Student: The target is the chemotaxis response regulator protein-glutamate methylesterase from Burkholderiales, possibly just one domain of it. The binder is a 64-residue minibinder. Here are the two sequences.
Target: MGFRAYIVEDSVTIRDNLKEALKELADVEALGEADTEQEGKDWLLSHAEQWDIAIVDLFLREGSGLNVLEACRRRRPQQKMVVLSNHATREIRWRCAQLGADAVFDKSTEIDALMTWCRREQQRRATAGGVTEPGGAGARSGLH
Starting binder: QSEKERREAMIKKSKRNLKRLRKDLEEYKRMARISDDAEYYEYQVEKAESDIKWLERLIKRLKQ

In silico complex, binder last:
């Protein structure tokens, strides 16, 4: 099972381009796209078992990517929320981190950083596939 | 299909999109000055400028 992305971005051109770039440069396959906050929230929350990474633009014509981040704040550890923003200032990065973003990238200058980050997350997933200790929440069995 | 062929196709597509976006940007700038909905067109200008920079960066990356 390959690394699967969902894209929240209102530019048709960028959605198409990003999908192709993710596949070519990072071996990530896009499952789908949303151009609004509401569509993005609805899909991500109702398909929690199906996506590994959500790539969210903060500035949407209808709604805000910040609300998508907040809606997905509580999620499975393997589900990663990544922001792609025109204005990735220190303040924006801090706000996104408060809302549970795993990474923030500047849309105009950090395309390589995004692709590298995606490849590294795939490597982490591949090396973490084995469970070395039995038990679930009781993985803290060393409480004995 | 080879990596070279895929990247050449992506570059060609990106160059077509750049040409279109540059035309759109000029129109959005004009409309931002004369339209009753200046805020809408100012948003479109900002978005187009960002999209152009993204595509320029990607083309450069694909040529490496």
């Amino acid at each position: 099972m390959g690394f699967r992305a969902y894209i929240v971005e209102d530019s048709v051109t960028i959605r198409d381009n990003l999908k192709e770039a993710l596949k070519e440069l990072a071996d990530v396959e896009a499952l789908g796209e949303a151009d609004t906050e509401q569509e993005g929230k609805d899909w991500l929350l109702s398909h929690a078992e199906q996506w590994d990474i959500a790539i969210v633009d903060l500035f949407l014509r209808e709604g805000s990517g910040l609300n998508v981040l907040e809606a997905c704040r509580r999620r499975r550890p393997q589900q990663k929320m990544v922001v792609l923003s025109n204005h990735a200032t220190r303040e924006i990065r801090w706000r996104c981190a408060q809302l549970g973003a795993d990474a923030v990238f500047d849309k105009s200058t950090e395309i390589d950083a995004l692709m590298t980050w995606c490849r590294r997350e795939q490597q982490r997933r591949a090396t973490a596939g084995g469970v070395t200790e039995p038990g679930g929440a009781g993985a803290r069995s060393g409480l004995h | 299909q080879s990596e070279k062929e895929r990247r050449e196709a992506m570059i060609k597509k990106s160059k077509r999109n750049l040409k279109r976006l540059r035309k759109d940007l000029e129109e959005y700038k004009r409309m931002a000055r004369i339209s009753d909905d200046a805020e809408y067109y100012e948003y479109q200008v900002e978005k187009a400028e960002s999209d152009i920079k993204w595509l320029e960066r990607l083309i450069k990356r694909l040529k490496q």
What is this protein, and where does the binder sit?

Tutor: In bacterial chemotaxis, enzymes of this family remove methyl groups from receptors. The binder lies against a target helix running from Thr13 to Leu25 and nearby loops, including Asp10 to Ser11, Phe59 to Arg61 and Lys107 to Thr109, then Glu110 to Asp112. The site mixes acids (Glu20, Glu24, Asp112) with a greasy strip (Ile14, Leu18, Ile111). The binder's first helix mostly follows the acidic side of the target helix, while its second covers the strip and reaches the loops. The structures are computed, and so is every effect on binding: each rests on a calculated judgement of the interface, not an experiment.

Student: Start with Ser50Asp, on the binder's second helix. What does the serine do?

Tutor: Ser50 hydrogen-bonds to target Asn86. The design underperforms the parent sequence in silico, so Ser50 stays. Asp50 keeps that hydrogen bond and also packs against Asn86, so the local contact doesn't explain the result. Elsewhere, Arg57 loses its salt bridge to target Asp112, and Arg20 its hydrogen bond to target Thr13. Perhaps a new negative charge suits this spot less than a small neutral group.

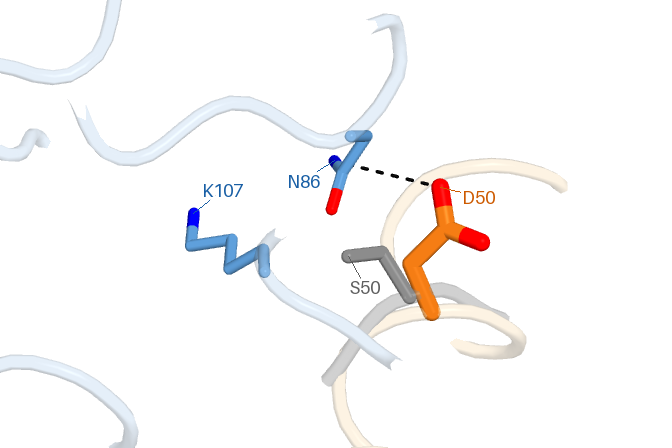
Ser50Asp beside target residues Asn86 and Lys107, with the old side chain in gray, the new one in orange and the target in blue. These views use one predicted model apiece and draw its polar contacts as dashes; the text goes by what most predictions agree on, which may be fewer bonds.

Student: Next, Asp51Glu + Arg57Asp, also on the second helix?

Tutor: Asp51 hydrogen-bonds to target Ser11 and packs on Ile14. Arg57 packs on target Ile111 and pairs with Asp112. In silico this design underperforms by a wide margin, and the parent sequence is unchanged. The prediction settles on no trustworthy arrangement, so there are no new contacts to explain the drop, and neither edit can be blamed alone.

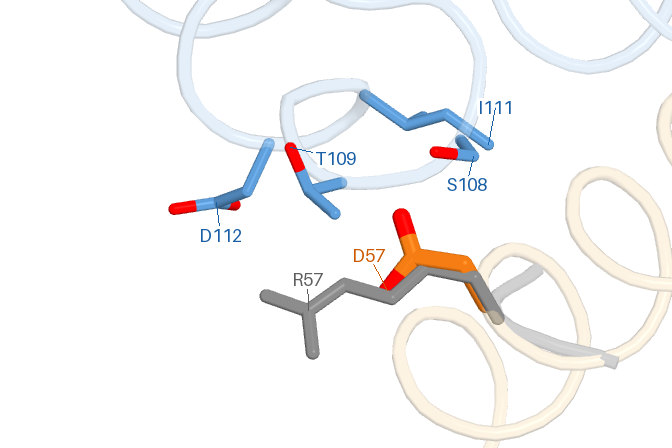
Arg57Asp near target residues Ser108, Thr109, Ile111 and Asp112.

Student: What about Arg6Asn + Asp51Arg, one edit on each helix?

Tutor: Arg6 forms a salt bridge with target Glu24, and Asp51 has the Ser11 and Ile14 contacts just described. The design far underperforms the parent sequence in silico, and neither edit is kept. Its binding pose can't be relied on. One plausible factor is that asparagine has no charge to offer Glu24, but the pair can't be separated.

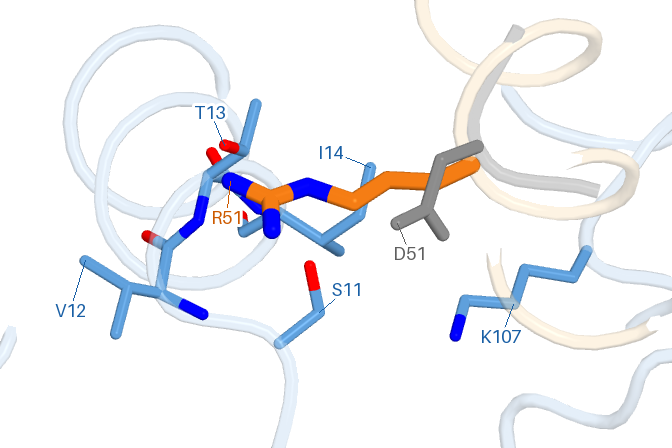
Asp51Arg, laid onto the earlier design's pose, near target residues Ser11, Val12, Thr13, Ile14 and Lys107.

Student: And Lys13Leu + Ser14Asp, on the first helix?

Tutor: Lys13 packs on target Glu20 and forms a salt bridge with it, while Ser14 only grazes target Asn17. Again the design underperforms heavily in silico, and the parent sequence stands. No dependable pose emerges. Leucine can't pair with Glu20's charge, which may contribute, though Ser14Asp came along too.

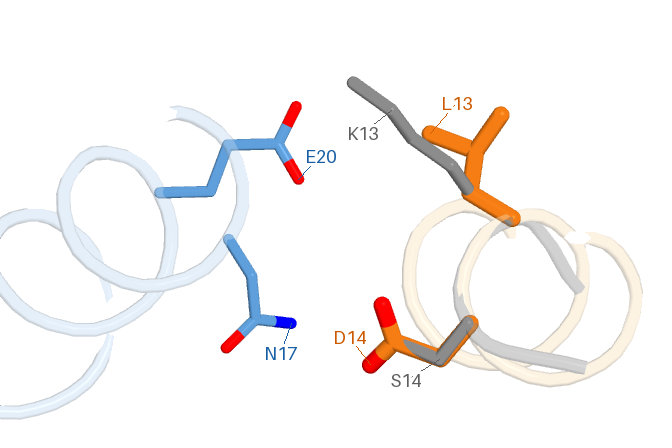
Lys13Leu and Ser14Asp, laid onto the earlier design's pose, near target residues Asn17 and Glu20.

Student: Now a triple: Asn17Trp + Tyr43His + Glu46Asp. What do those positions touch?

Tutor: Asn17, on the first helix, packs on target Thr13. On the second, Tyr43 hydrogen-bonds to target Asp10 and to the backbone of Arg61, and packs on Leu60 and Arg61. Glu46 hydrogen-bonds to target His87. This design underperforms in silico and isn't adopted. Trp17 still packs on Thr13, and Asp46 rests on His87 without the hydrogen bond, but His43 has no lasting contact. Losing the tyrosine's contacts is a likely cause, though three edits moved at once.

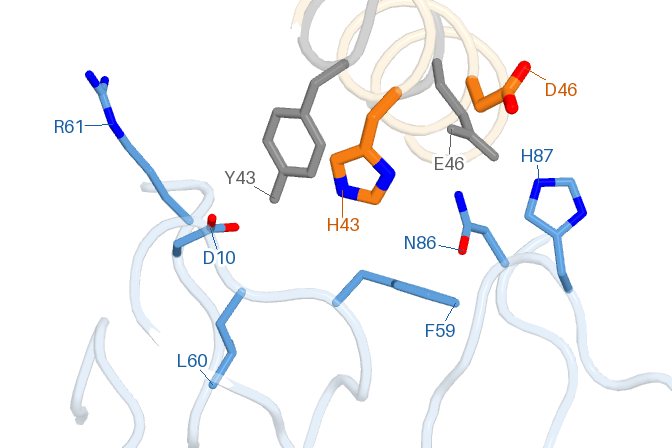
Tyr43His and Glu46Asp near target residues Asp10, Phe59, Leu60, Arg61, Asn86 and His87.

Student: Then Arg6Gln + Arg7Met + Glu46Asp?

Tutor: Arg6 and Arg7 both form salt bridges with target Glu24, and Glu46 hydrogen-bonds to target His87. In silico the design falls far short of the parent sequence, which remains in place. The model can't place this binder with confidence. Removing two positive charges that face Glu24 probably hurts, but the share of each edit is unknown.

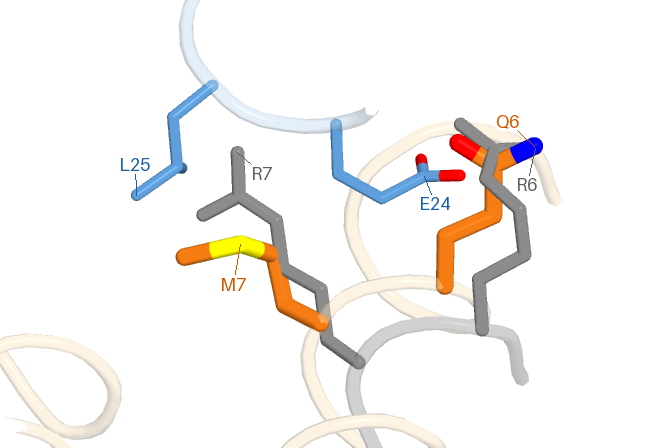
Arg7Met and Arg6Gln near target residues Glu24 and Leu25.

Student: Here is a single edit, Gln44Glu, on the second helix. Does the glutamine touch anything?

Tutor: Nothing steadily. The design outperforms the parent sequence in silico, so Glu44 is carried forward. It now forms a salt bridge with target Arg61. The likely reason is simple: a negative charge has found a positive partner.

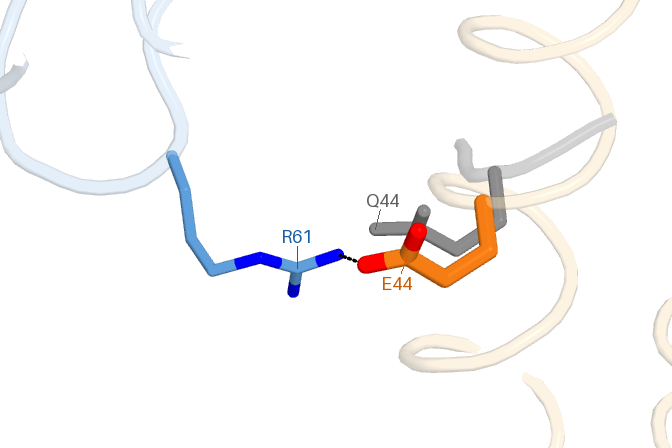
Gln44Glu beside target residue Arg61.

Student: With Glu44 in place, what about Leu21Met + Glu46Ser + Arg57His?

Tutor: Leu21, on the first helix, just brushes target Thr13. Glu46 hydrogen-bonds to target His87, and Arg57 now packs on target Ile111. The design underperforms in silico, and all three edits are dropped. Met21 touches no more than leucine did, and His57 packs on Thr109 and Ile111. Ser46 merely skims target Asn86; being shorter and uncharged, it may miss what glutamate gave, though the bundle leaves that open.

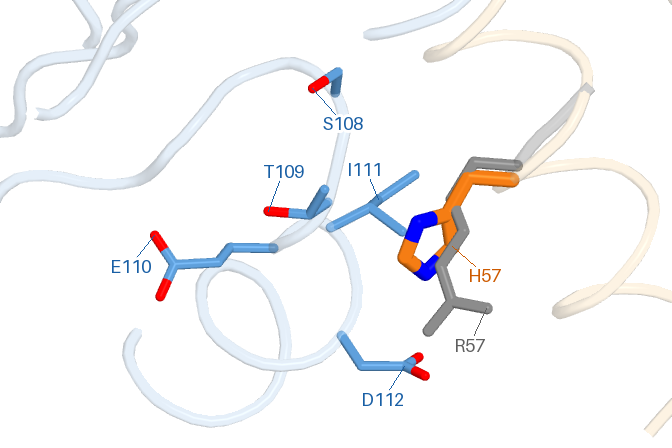
Arg57His near target residues Ser108, Thr109, Glu110, Ile111 and Asp112.

Student: Tyr43Gly, on its own?

Tutor: In this parent sequence Tyr43 hydrogen-bonds to target Asp10 and the backbone of Arg61, and packs on Arg61. Without it the design underperforms in silico, so the tyrosine stays. Gly43 makes no steady contact. Nearby, Tyr40 stops packing on Arg61, and Lys47 loses salt bridges to target Glu9 and Asp10. Glycine has no side chain to replace the ring or its hydroxyl, which probably accounts for much of the loss.

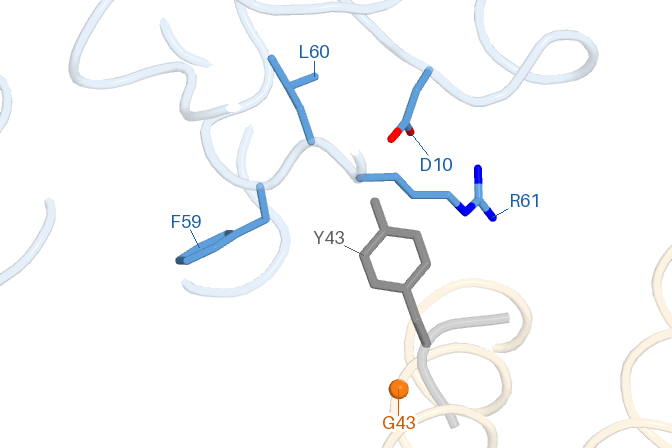
Tyr43Gly near target residues Asp10, Phe59, Leu60 and Arg61.

Student: And Trp54His + Gln64Tyr?

Tutor: Trp54, on the second helix, packs on target Ile14, Leu18, Leu84, Lys107 and Ile111. Gln64, in the loop at the chain's end, has no steady contact. The design underperforms the parent sequence in silico, and by a lot; neither edit is taken up. No convincing pose is predicted. Histidine is smaller and more polar than tryptophan, a poor match for a greasy strip, so it is the likelier culprit, but that isn't proven.

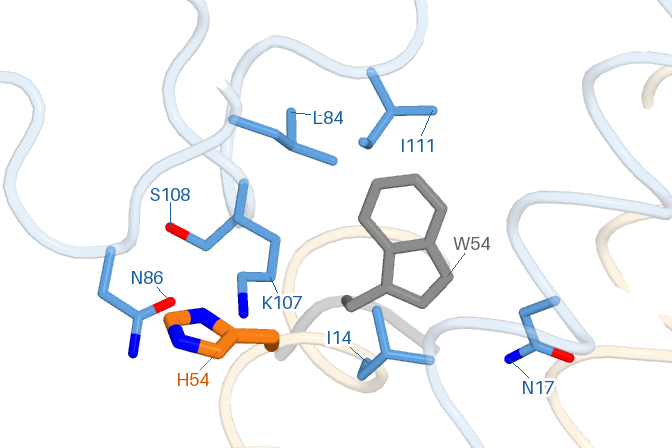
Trp54His near target residues Ile14, Asn17, Leu84, Asn86, Lys107, Ser108 and Ile111.

Student: Position 54 again, in Asp51Glu + Trp54Phe?

Tutor: Asp51 hydrogen-bonds to target Ser11 and packs on Ile14; Trp54 covers the greasy strip as before. This design outperforms the parent sequence in silico, and both edits are carried forward. Glu51 keeps the Ser11 bond and packs on Ser11, Thr13 and Ile14. Phe54 packs on Ile14, Asn17, Leu18 and Ile111. Lys47 gives up salt bridges to target Glu9, Asp10 and Asp57, so the gain has a cost. Phenylalanine stays aromatic and greasy, and glutamate is longer than aspartate; either could help, and the pair doesn't say which.

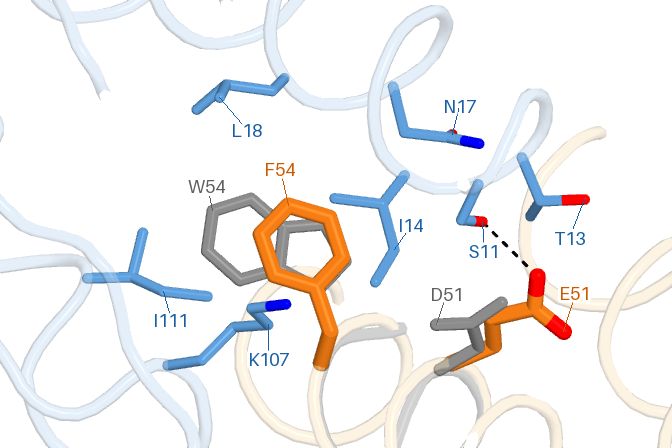
Trp54Phe and Asp51Glu near target residues Ser11, Thr13, Ile14, Asn17, Leu18, Lys107 and Ile111.

Student: What of Leu55Ser, next door?

Tutor: Leu55 packs on target Asn17. Swapping it makes the design underperform in silico, so leucine is retained. Ser55 hydrogen-bonds to Asn17 instead, yet Ser14 loses its own bond to that residue, and the binder's Asn17 no longer packs on target Thr13. The small serine probably gives up more packing than its hydrogen bond repays.

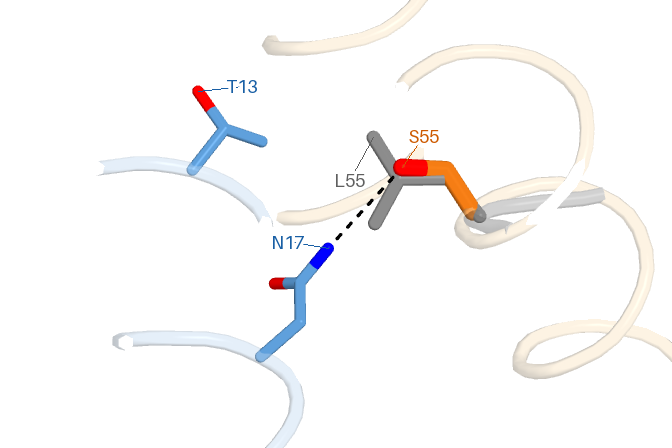
Leu55Ser near target residues Thr13 and Asn17.

Student: Ser2Thr + Tyr43Gly?

Tutor: Ser2, in the loop at the start of the chain, has no steady contact. Tyr43 has its Asp10 and Arg61 hydrogen bonds and packs on Leu60 and Arg61. The design underperforms in silico, and the parent sequence holds. Thr2 touches nothing steadily, and neither does Gly43. The missing tyrosine side chain is the likely reason, in line with the earlier test of that edit alone.

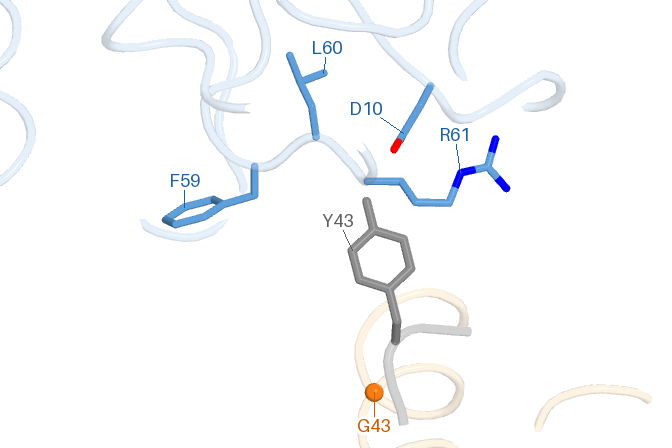
Tyr43Gly near target residues Asp10, Phe59, Leu60 and Arg61.

Student: Next, Lys53Met + Phe54Leu + Leu58Thr, all on the second helix?

Tutor: Lys53 packs on target Ser108, Phe54 on Ile14, Asn17, Leu18 and Ile111, and Leu58 on Ala21. The design underperforms in silico by a large margin, and nothing is kept. Met53 still packs on Ser108. Leu54 loses Leu18, and Thr58 trades Ala21 for packing and a hydrogen bond with target Asn17. Less greasy surface over the strip may explain part of it, but the three edits can't be untangled.

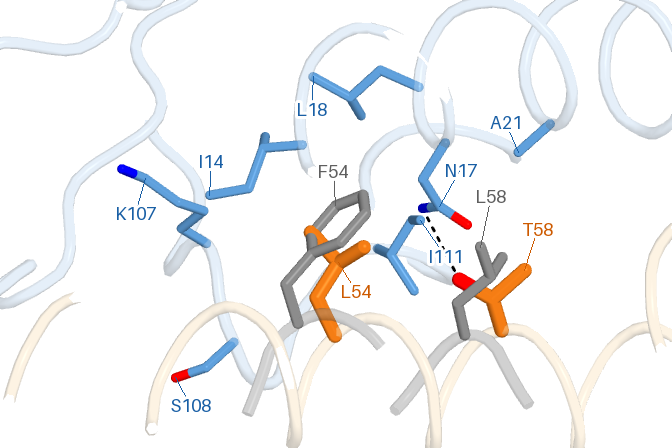
Phe54Leu and Leu58Thr near target residues Ile14, Asn17, Leu18, Ala21, Lys107, Ser108 and Ile111.

Student: And Arg7Tyr + Ser50Leu + Glu51Ser?

Tutor: Arg7 packs on target Glu24 and forms a salt bridge with it, Ser50 hydrogen-bonds to Asn86, and Glu51 hydrogen-bonds to Ser11 while packing on Ser11, Thr13 and Ile14. In silico the design badly underperforms the parent sequence, which stays. Tyr7 moves to target Leu25, Leu50 packs on Phe59 and Asn86, and Ser51 keeps the Ser11 bond but packs only on Ile14. Losing the positive charge opposite Glu24 is one likely factor among three edits.

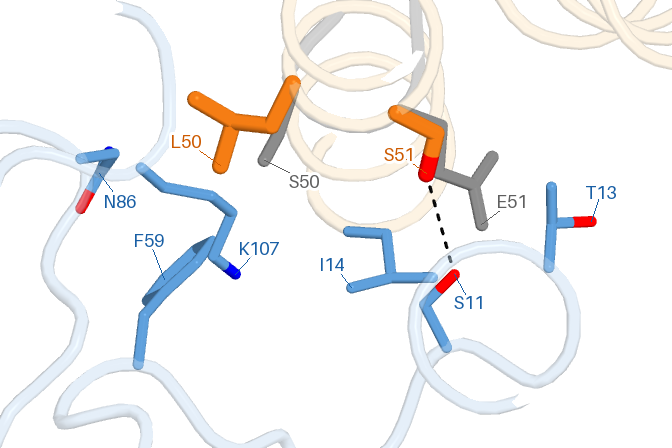
Glu51Ser and Ser50Leu near target residues Ser11, Thr13, Ile14, Phe59, Asn86 and Lys107.

Student: Arg7His + Ser14Ala + Arg57Asp? Two of those positions have come up with other partners.

Tutor: Arg7 pairs with target Glu24, and Ser14 hydrogen-bonds to target Asn17. Arg57 packs on target Ser108 and Ile111 and forms a salt bridge with Asp112. The design outperforms the parent sequence in silico, and all three edits are carried forward. His7 hydrogen-bonds to Glu24 and packs on it, while Ala14 scarcely meets Asn17. Asp57 packs on Ser108, Thr109 and Ile111 and hydrogen-bonds to the backbone of Glu110 and Ile111. Those backbone bonds may repay the lost salt bridge, but no single edit earns the credit. Arg57Asp fared badly beside Asp51Glu in the starting sequence, and the contacts don't explain the difference.

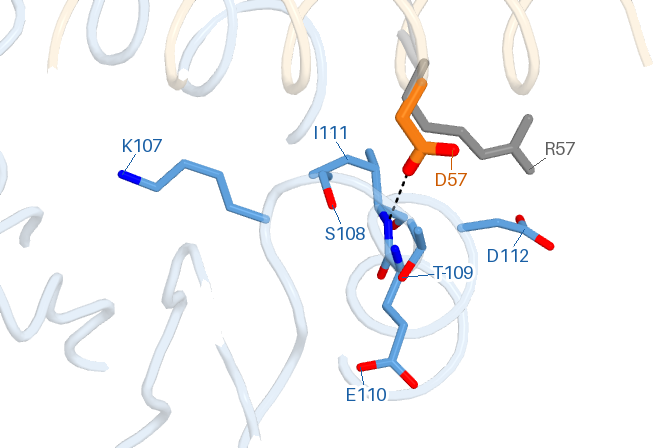
Arg57Asp near target residues Lys107, Ser108, Thr109, Glu110, Ile111 and Asp112.

Student: Asn17Leu, on the first helix?

Tutor: The binder's Asn17 packs on target Thr13. The design performs on par with the parent sequence in silico, and the asparagine is kept. Leu17 only lightly meets target Thr13 and Asn17. Arg20 loses its hydrogen bond to Thr13, while Glu51 regains packing there. Small losses and gains may roughly cancel.

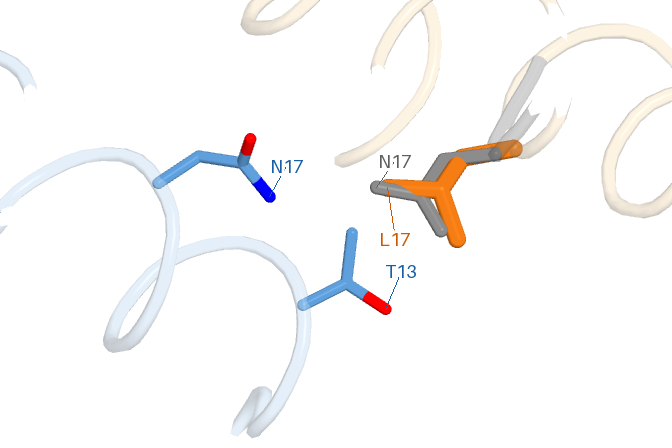
Asn17Leu near target residues Thr13 and Asn17.

Student: Lys13Arg?

Tutor: Lys13 forms a salt bridge with target Glu20. In silico the design matches the parent sequence, which is left as it is. Arg13 makes the same salt bridge, presumably because both side chains are long and positively charged.

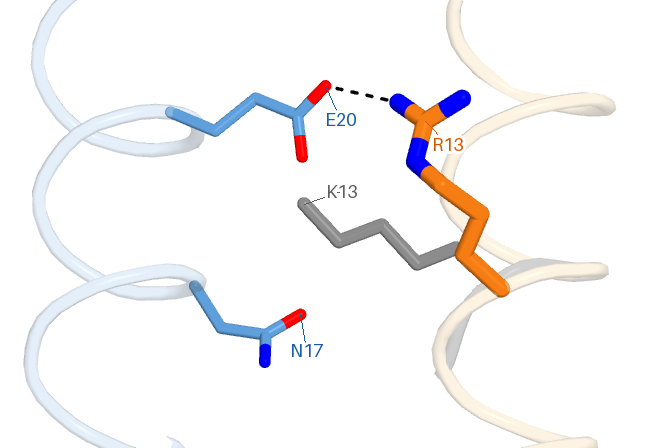
Lys13Arg near target residues Asn17 and Glu20.

Student: And Leu58Glu, on the second helix?

Tutor: Leu58 sits lightly among target Asn17, Ala21, Leu25 and Ile111. The design underperforms drastically in silico, so leucine remains. No reliable pose is found. A charged side chain is probably unwelcome among such largely greasy neighbours.

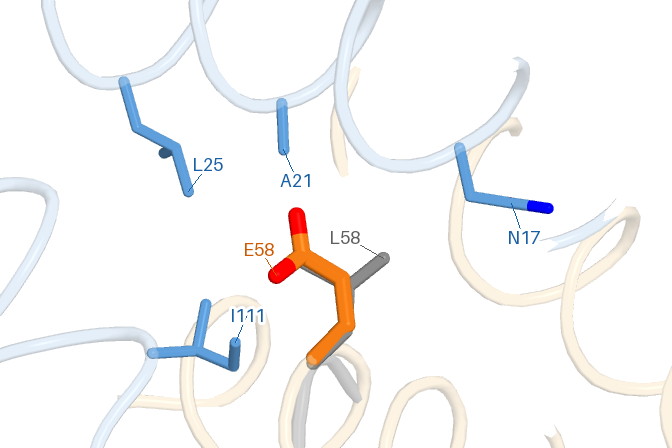
Leu58Glu, laid onto the earlier design's pose, near target residues Asn17, Ala21, Leu25 and Ile111.

Student: Which design stands at the end?

Tutor: The one carrying Arg7His, Ser14Ala, Gln44Glu, Asp51Glu, Trp54Phe and Arg57Asp. It far outperforms the starting sequence in silico, with a confidently predicted interface.
Final binder: QSEKERHEAMIKKAKRNLKRLRKDLEEYKRMARISDDAEYYEYEVEKAESEIKFLEDLIKRLKQ

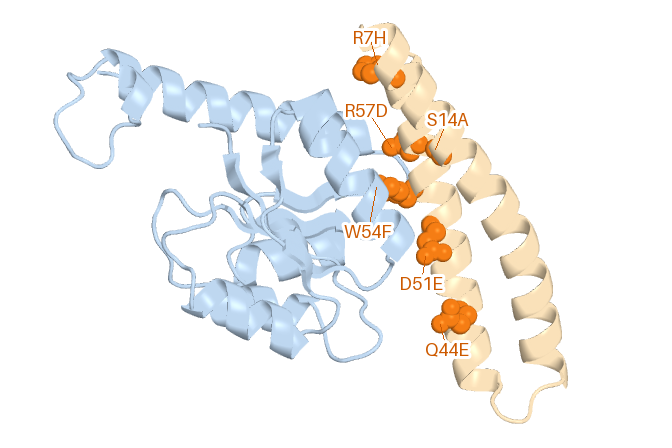
The whole final complex, with the target in pale blue, the binder in pale orange and the side chains that differ from the start as orange spheres.

Student: So what does this target want from a binder?

Tutor: The predictions favor matching each patch.

Opposite target Glu20 and Glu24, they favor a long positive side chain at 13, where lysine and arginine do equally well, and arginine at 6. Position 7 seems to need a polar partner for Glu24: arginine or histidine serves, while methionine and tyrosine appear only in losing sets.

Over Ile14, Leu18 and Ile111, they favor a large aromatic at 54, with histidine and leucine both in losing sets. Leucine suits 55 and 58; serine at 55 and glutamate at 58 each lose on their own.

By the loops, Tyr43 is worth keeping for Asp10 and Arg61, and Glu44 for Arg61. Position 50 favors small, neutral serine. Glutamate at 51 and aspartate at 57 sit in the best design, but each arrived with other edits and also failed when the two were paired in the starting sequence, so their value seems to depend on context. Position 17 looks tolerant, at least of leucine.

What to avoid is removing positive charge near the target's glutamates, placing charge against the greasy strip, or trimming side chains that fill space there.